The target was small ribosomal subunit protein bS6m from Pezizomycotina.

Target sequence: MLYEMIGVVRPGRLSEVKEIAKTAGRIVLEQNGVVRGVSNWGTFLLPKATKKLQSTHHYGHHFIMRFDASARTQHSLRKTMSLDPRLIRYSIVKMGTKFEEIKDIPGKAEFR

Starting minibinder sequence: HFSEEEVERMRRVVRIAMRMFRALEERGELGEDAEQLAQLAADIAYRASGGDMRVYEELQELSKRDPAAVFEEAERIVRRAQ

The two are predicted to dock like this:
Amino acid sequence: MLYEMIGVVRPGRLSEVKEIAKTAGRIVLEQNGVVRGVSNWGTFLLPKATKKLQSTHHYGHHFIMRFDASARTQHSLRKTMSLDPRLIRYSIVKMGTKFEEIKDIPGKAEFR
Amino acid sequence: HFSEEEVERMRRVVRIAMRMFRALEERGELGEDAEQLAQLAADIAYRASGGDMRVYEELQELSKRDPAAVFEEAERIVRRAQ
């Protein structure tokens, strides 16, 4: 089953973005899933009224991961992501099963 | 003022979020994930407007009435940022 995850990580060290993305990918791979791609879309300005982190945050790091997994694996991923305080926002959505529905999104990792 | 590359990146994020939202909508599963996607689109529009809190607040109110419209309005705002 094809899933897409978008995550927004608090501003700070790029190592945190890499760690979160690696953890997400590891959960998928360890449960016999396939990671189709991880894209880092950089940092976008956040509204000053973002409440989750109490400090002023001007930017959030945005990434997307596209993967194939069971619903059980997706639930495990969601559980882990919900517990990470560095992740400001995320969404995981089951997508269609056709490759054509996903081809306009880059499938390569862009971490350094 | 944003480069063509920056505008294109913002547009792609909004479009991906909208596609994910539509998948939930088609299944009648509008819940926390759908809310997060609408918030993401509003965040992008906020950046594209140059940090205009009025834009952000208007999109927050729109999301309460018609969350699907948030994505269309966000894309319009991003296109104007170029």

All structures and outcomes here were computed predictions, with nothing measured in a laboratory.

## Step 1: Q36R and D43Y

In helix 2 of the starting binder, the first parent, Q36 rested against target R89, and D43 formed a salt bridge with the same arginine. Together, Q36R and D43Y were expected to weaken binding greatly. The variant could not be placed reliably on the target. Removing an acid while adding a positive charge near R89 was a plausible cause, though neither mutation was tested alone.

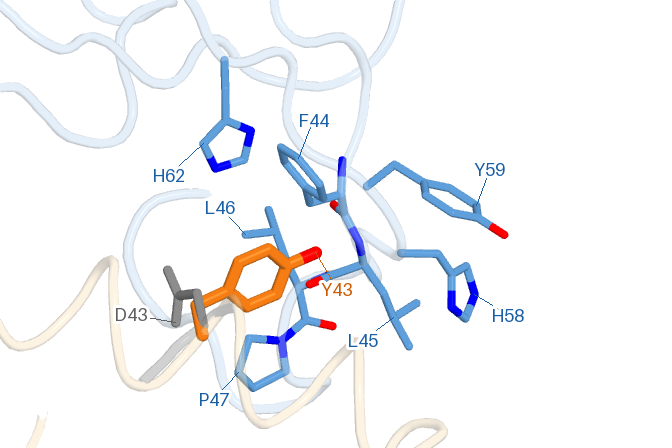
D43Y laid onto the parent's pose near target F44, L46 and P47, with the old side chain gray, the new one orange and target residues blue. Each close-up shows one of several predicted models, with close polar atoms joined by dashes; the discussion ignores those that don't recur across predictions.

## Step 2: I16A

Binder I16, in helix 1, touched target W41 and I64. Adding I16A was predicted to make binding little different, so the parent stayed. Alanine kept W41 but lost I64, suggesting that a large side chain was dispensable here.

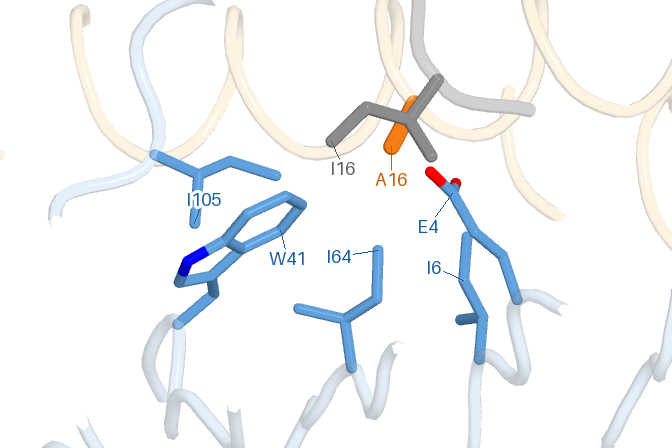
I16A with target I6, W41 and I64.

## Step 3: Y56H

In binder helix 3, Y56 lay against target P47. In the modelled complex, Y56H was a roughly affinity-neutral change and was not kept. Histidine made no lasting contact, so the tyrosine's packing probably contributed little.

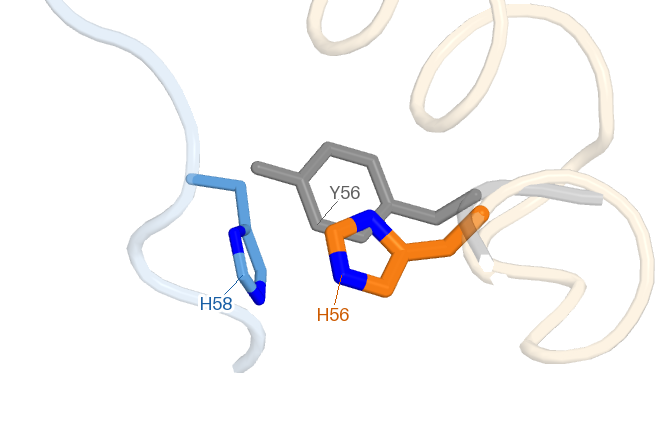
Y56H near target H58, with the parent laid onto the variant's pose.

## Step 4: L37K

Binder L37, in helix 2, sat against target S91. With L37K, predicted binding went down sharply, and the mutation was dropped. No dependable complex emerged; the likely difficulty was burying a charge where leucine had fitted.

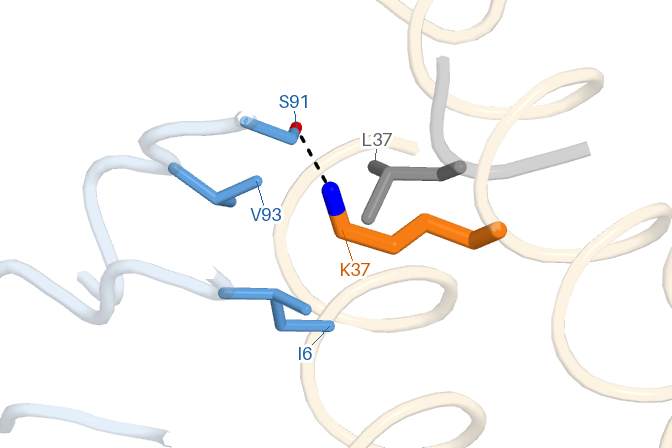
L37K with target I6, S91 and V93.

## Step 5: M20R

From binder helix 1, M20 reached the target's strand residues E4, I6, V93 and M95. Applied to this binder, M20R yielded a far looser predicted binder, with no trustworthy pose. This largely nonpolar patch probably could not repay the cost of stripping water from arginine, even with E4 nearby. Methionine stayed.

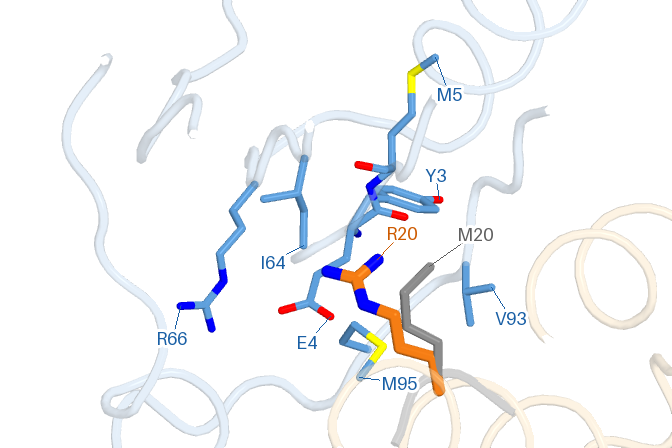
M20R laid onto the parent's pose near target E4, V93 and M95.

## Step 6: D33S

Binder D33, in helix 2, formed a salt bridge with target R78 and hydrogen bonds with S91 and the I92 backbone. D33S gave a binder expected to grip less firmly than the parent, and was set aside. Serine only grazed S91, apparently lacking the reach and charge to sustain that network.

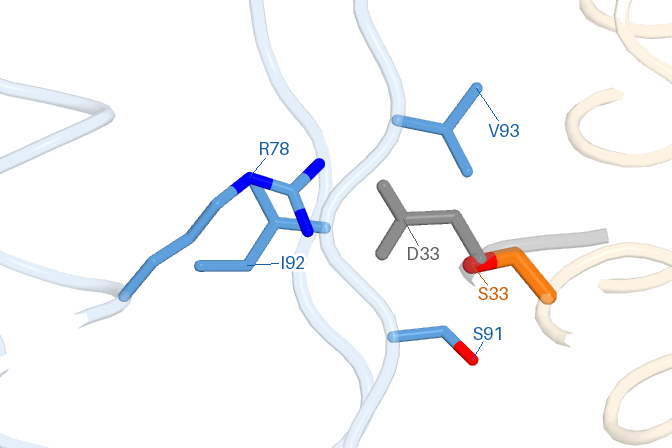
D33S with target R78, S91 and I92.

## Step 7: I16T and Q36E

The parent's I16 contacted target W41 and I64, and its Q36 contacted target R89. I16T with Q36E was expected to leave binding about as it was, and the parent stood. Threonine retained only W41, while glutamate formed a salt bridge with R89. The effects may have been small or may have cancelled.

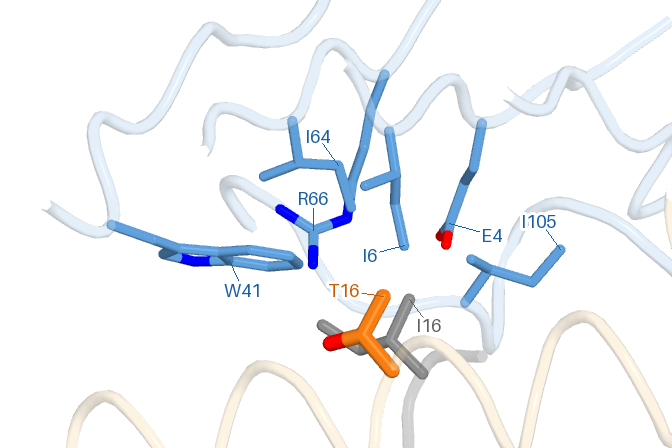
I16T with target I6, W41 and I64.

## Step 8: L40I

In binder helix 2, L40 leaned on target I6. Adding L40I was predicted to make binding tighter, and this variant became the parent. Isoleucine touched both I6 and V8, while binder I16, R19 and M20 gained contacts with target I6, I105 and S91, respectively. Branching closer to the backbone seemingly suited this nonpolar strand surface.

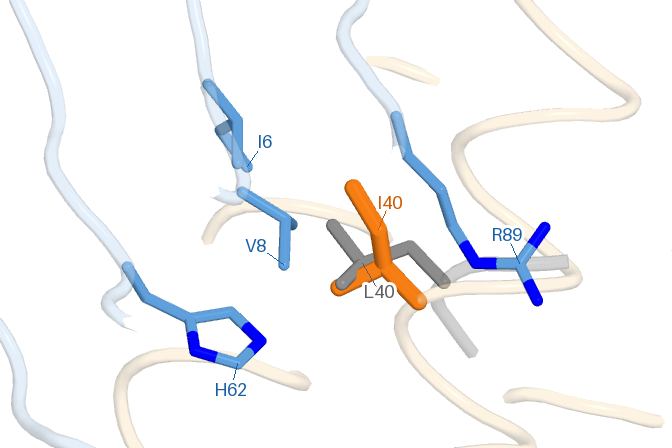
L40I with target I6 and V8.

## Step 9: E5R and R12K

In binder helix 1, E5 had no persistent target contact, and R12 lay against target W41. For the modelled complex, E5R with R12K was about affinity-neutral, and neither was retained. R5 found no partner and K12 still touched W41, consistent with a conservative exchange at the interface.

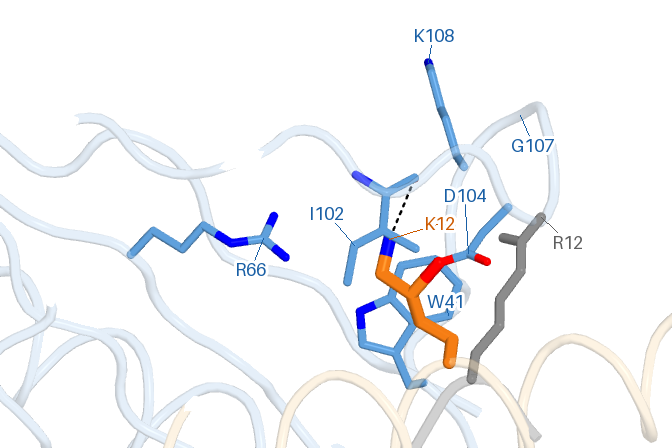
R12K with target W41, R66 and D104.

## Step 10: D33T and I40Y

Binder D33 held its polar network with target R78, S91 and I92, while binder I40 covered target I6 and V8. With D33T and I40Y, computed binding went down, and the pair was discarded. Threonine merely brushed target S91 and V93. Tyrosine kept I6 and V8, reached target R89 and hydrogen-bonded to S91. Losing the aspartate network may have outweighed those gains, but the two effects were not separated.

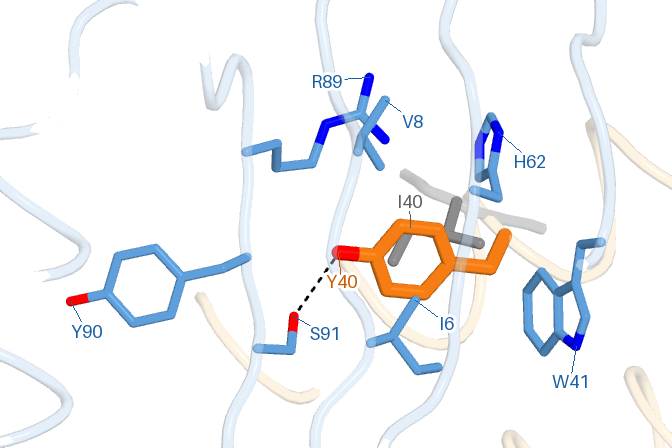
I40Y with target I6, V8, R89 and S91.

## Step 11: R11L and Q36E

Binder R11, in helix 1, had no regular partner on the target, and binder Q36 now touched target Y90. Applied together, R11L and Q36E yielded a binder predicted to be about equivalent to the parent, which stayed. L11 remained out of contact, and E36 again paired with target R89. That salt bridge brought no evident benefit, perhaps because water competed for both charges.

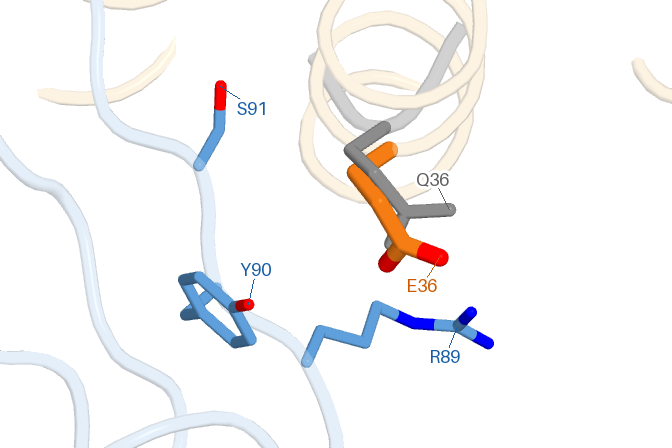
Q36E with target R89, Y90 and S91.

## Step 12: M20E

Binder M20 now nestled among target E4, I6, S91, V93 and M95. M20E produced a binder expected to grip far less firmly than the parent, and was rejected. No reliable binding arrangement was found. Since arginine had also fared badly, the site probably disfavored buried charge of either sign.

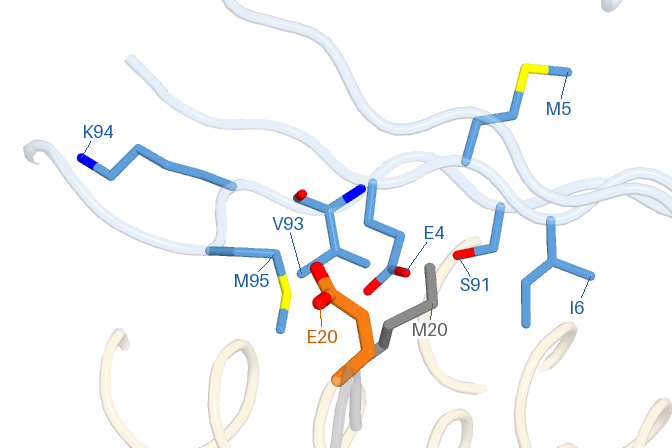
M20E laid onto the parent's pose near target E4, I6, V93 and M95.

## Step 13: R19W

In binder helix 1, R19 touched target M95 and I105 and hydrogen-bonded to the D104 backbone. R19W was expected to weaken binding, so arginine remained. Tryptophan lay against target E101, I102 and I105, and binder E26 gained a salt bridge with target K98. These additions apparently did not replace the lost hydrogen bond and M95 packing.

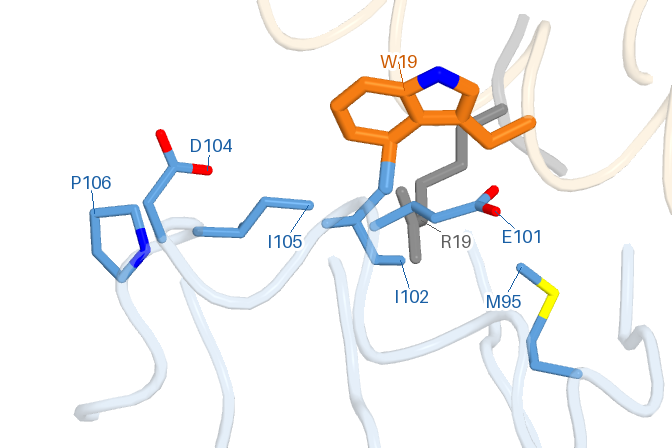
R19W with target M95, E101, I102, D104 and I105.

## Step 14: I16S and Q36T

Binder I16 now contacted target I6, W41, I64 and P106, while binder Q36 touched target Y90. Adding I16S and Q36T was predicted to make little difference to binding, and neither was carried forward. Serine kept only W41, and threonine met target S91. Both positions again appeared tolerant.

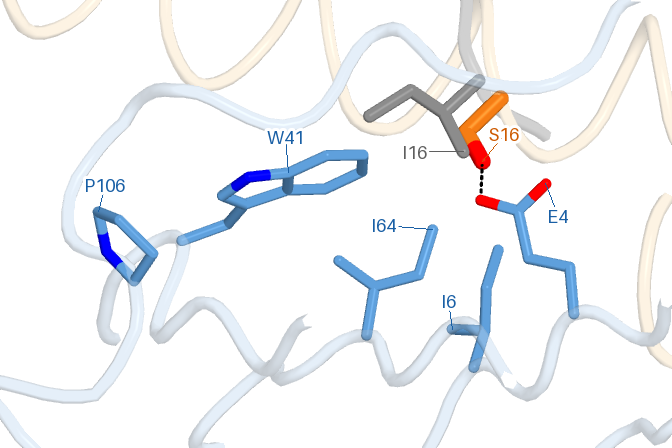
I16S with target I6, W41, I64 and P106.

## Step 15: R12S and I16T

Binder R12 and I16, a helical turn apart, both touched target W41, with I16 also reaching target I6, I64 and P106. In the modelled complex, R12S with I16T was a strongly affinity-enhancing change, and the variant became the parent. Both new residues lay against W41, and S12 hydrogen-bonded to it. Binder R9 also gained packing with W41 and a hydrogen bond to its backbone. Smaller side chains may have let helix 1 settle around the tryptophan. I16T had appeared in step 7, but with another partner and parent, so the credit belonged to the pair.

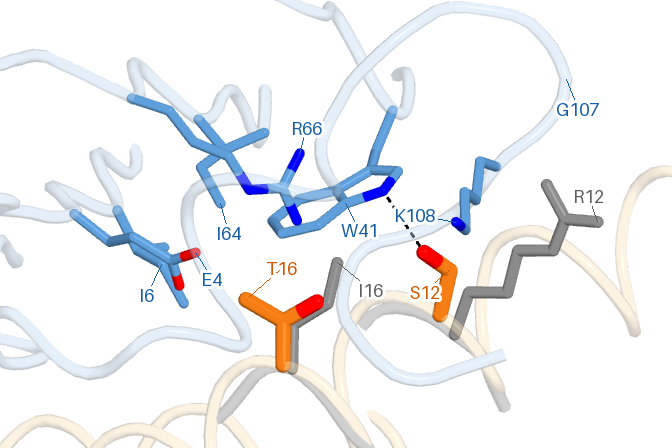
R12S and I16T with target I6, W41 and I64.

## Step 16: V13I

Binder V13, in helix 1, also rested on target W41. With V13I, predicted binding went down, and valine was kept. Isoleucine additionally reached target F44 and H62, but binder R9 lost its hydrogen bond to the W41 backbone. The extra bulk may have nudged the helix out of position.

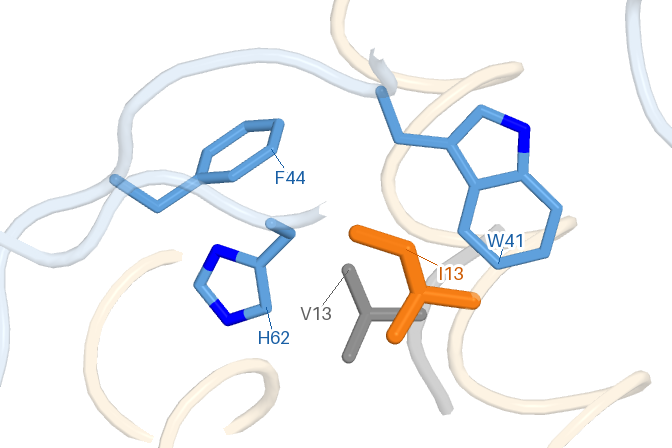
V13I with target W41, F44 and H62.

## What the predictions favored

The best design carried R12S, I16T and L40I, and was predicted to bind far better than the start.

Final sequence: HFSEEEVERMRSVVRTAMRMFRALEERGELGEDAEQLAQIAADIAYRASGGDMRVYEELQELSKRDPAAVFEEAERIVRRAQ

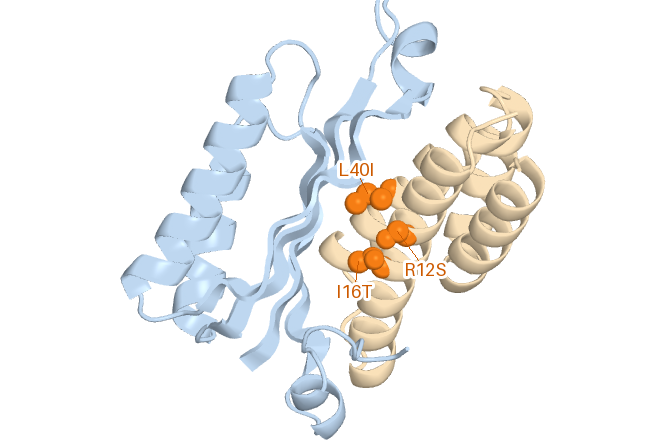
The final complex, with the target pale blue, the binder pale orange and side chains that differ from the start as orange spheres.

In binder helix 1, the predictions favored a compact fit around target W41: small hydroxyl-bearing residues at 12 and 16 together, valine rather than isoleucine at 13, and R9 bonding to the target backbone. Arginine was preferred to tryptophan at 19, although the final contacts did not explain why, since R19 ended near the like-charged target R66.

Against the target's strands, the predictions favored nonpolar binder residues: methionine at 20, leucine at 37 and isoleucine at 40. Binder D33 supplied the polar anchor to target R78, S91 and I92, while binder D43, never changed alone, paired with target R89. The clearest things to avoid were charge at binder position 20, lysine at 37, and giving up established hydrogen bonds for extra bulk.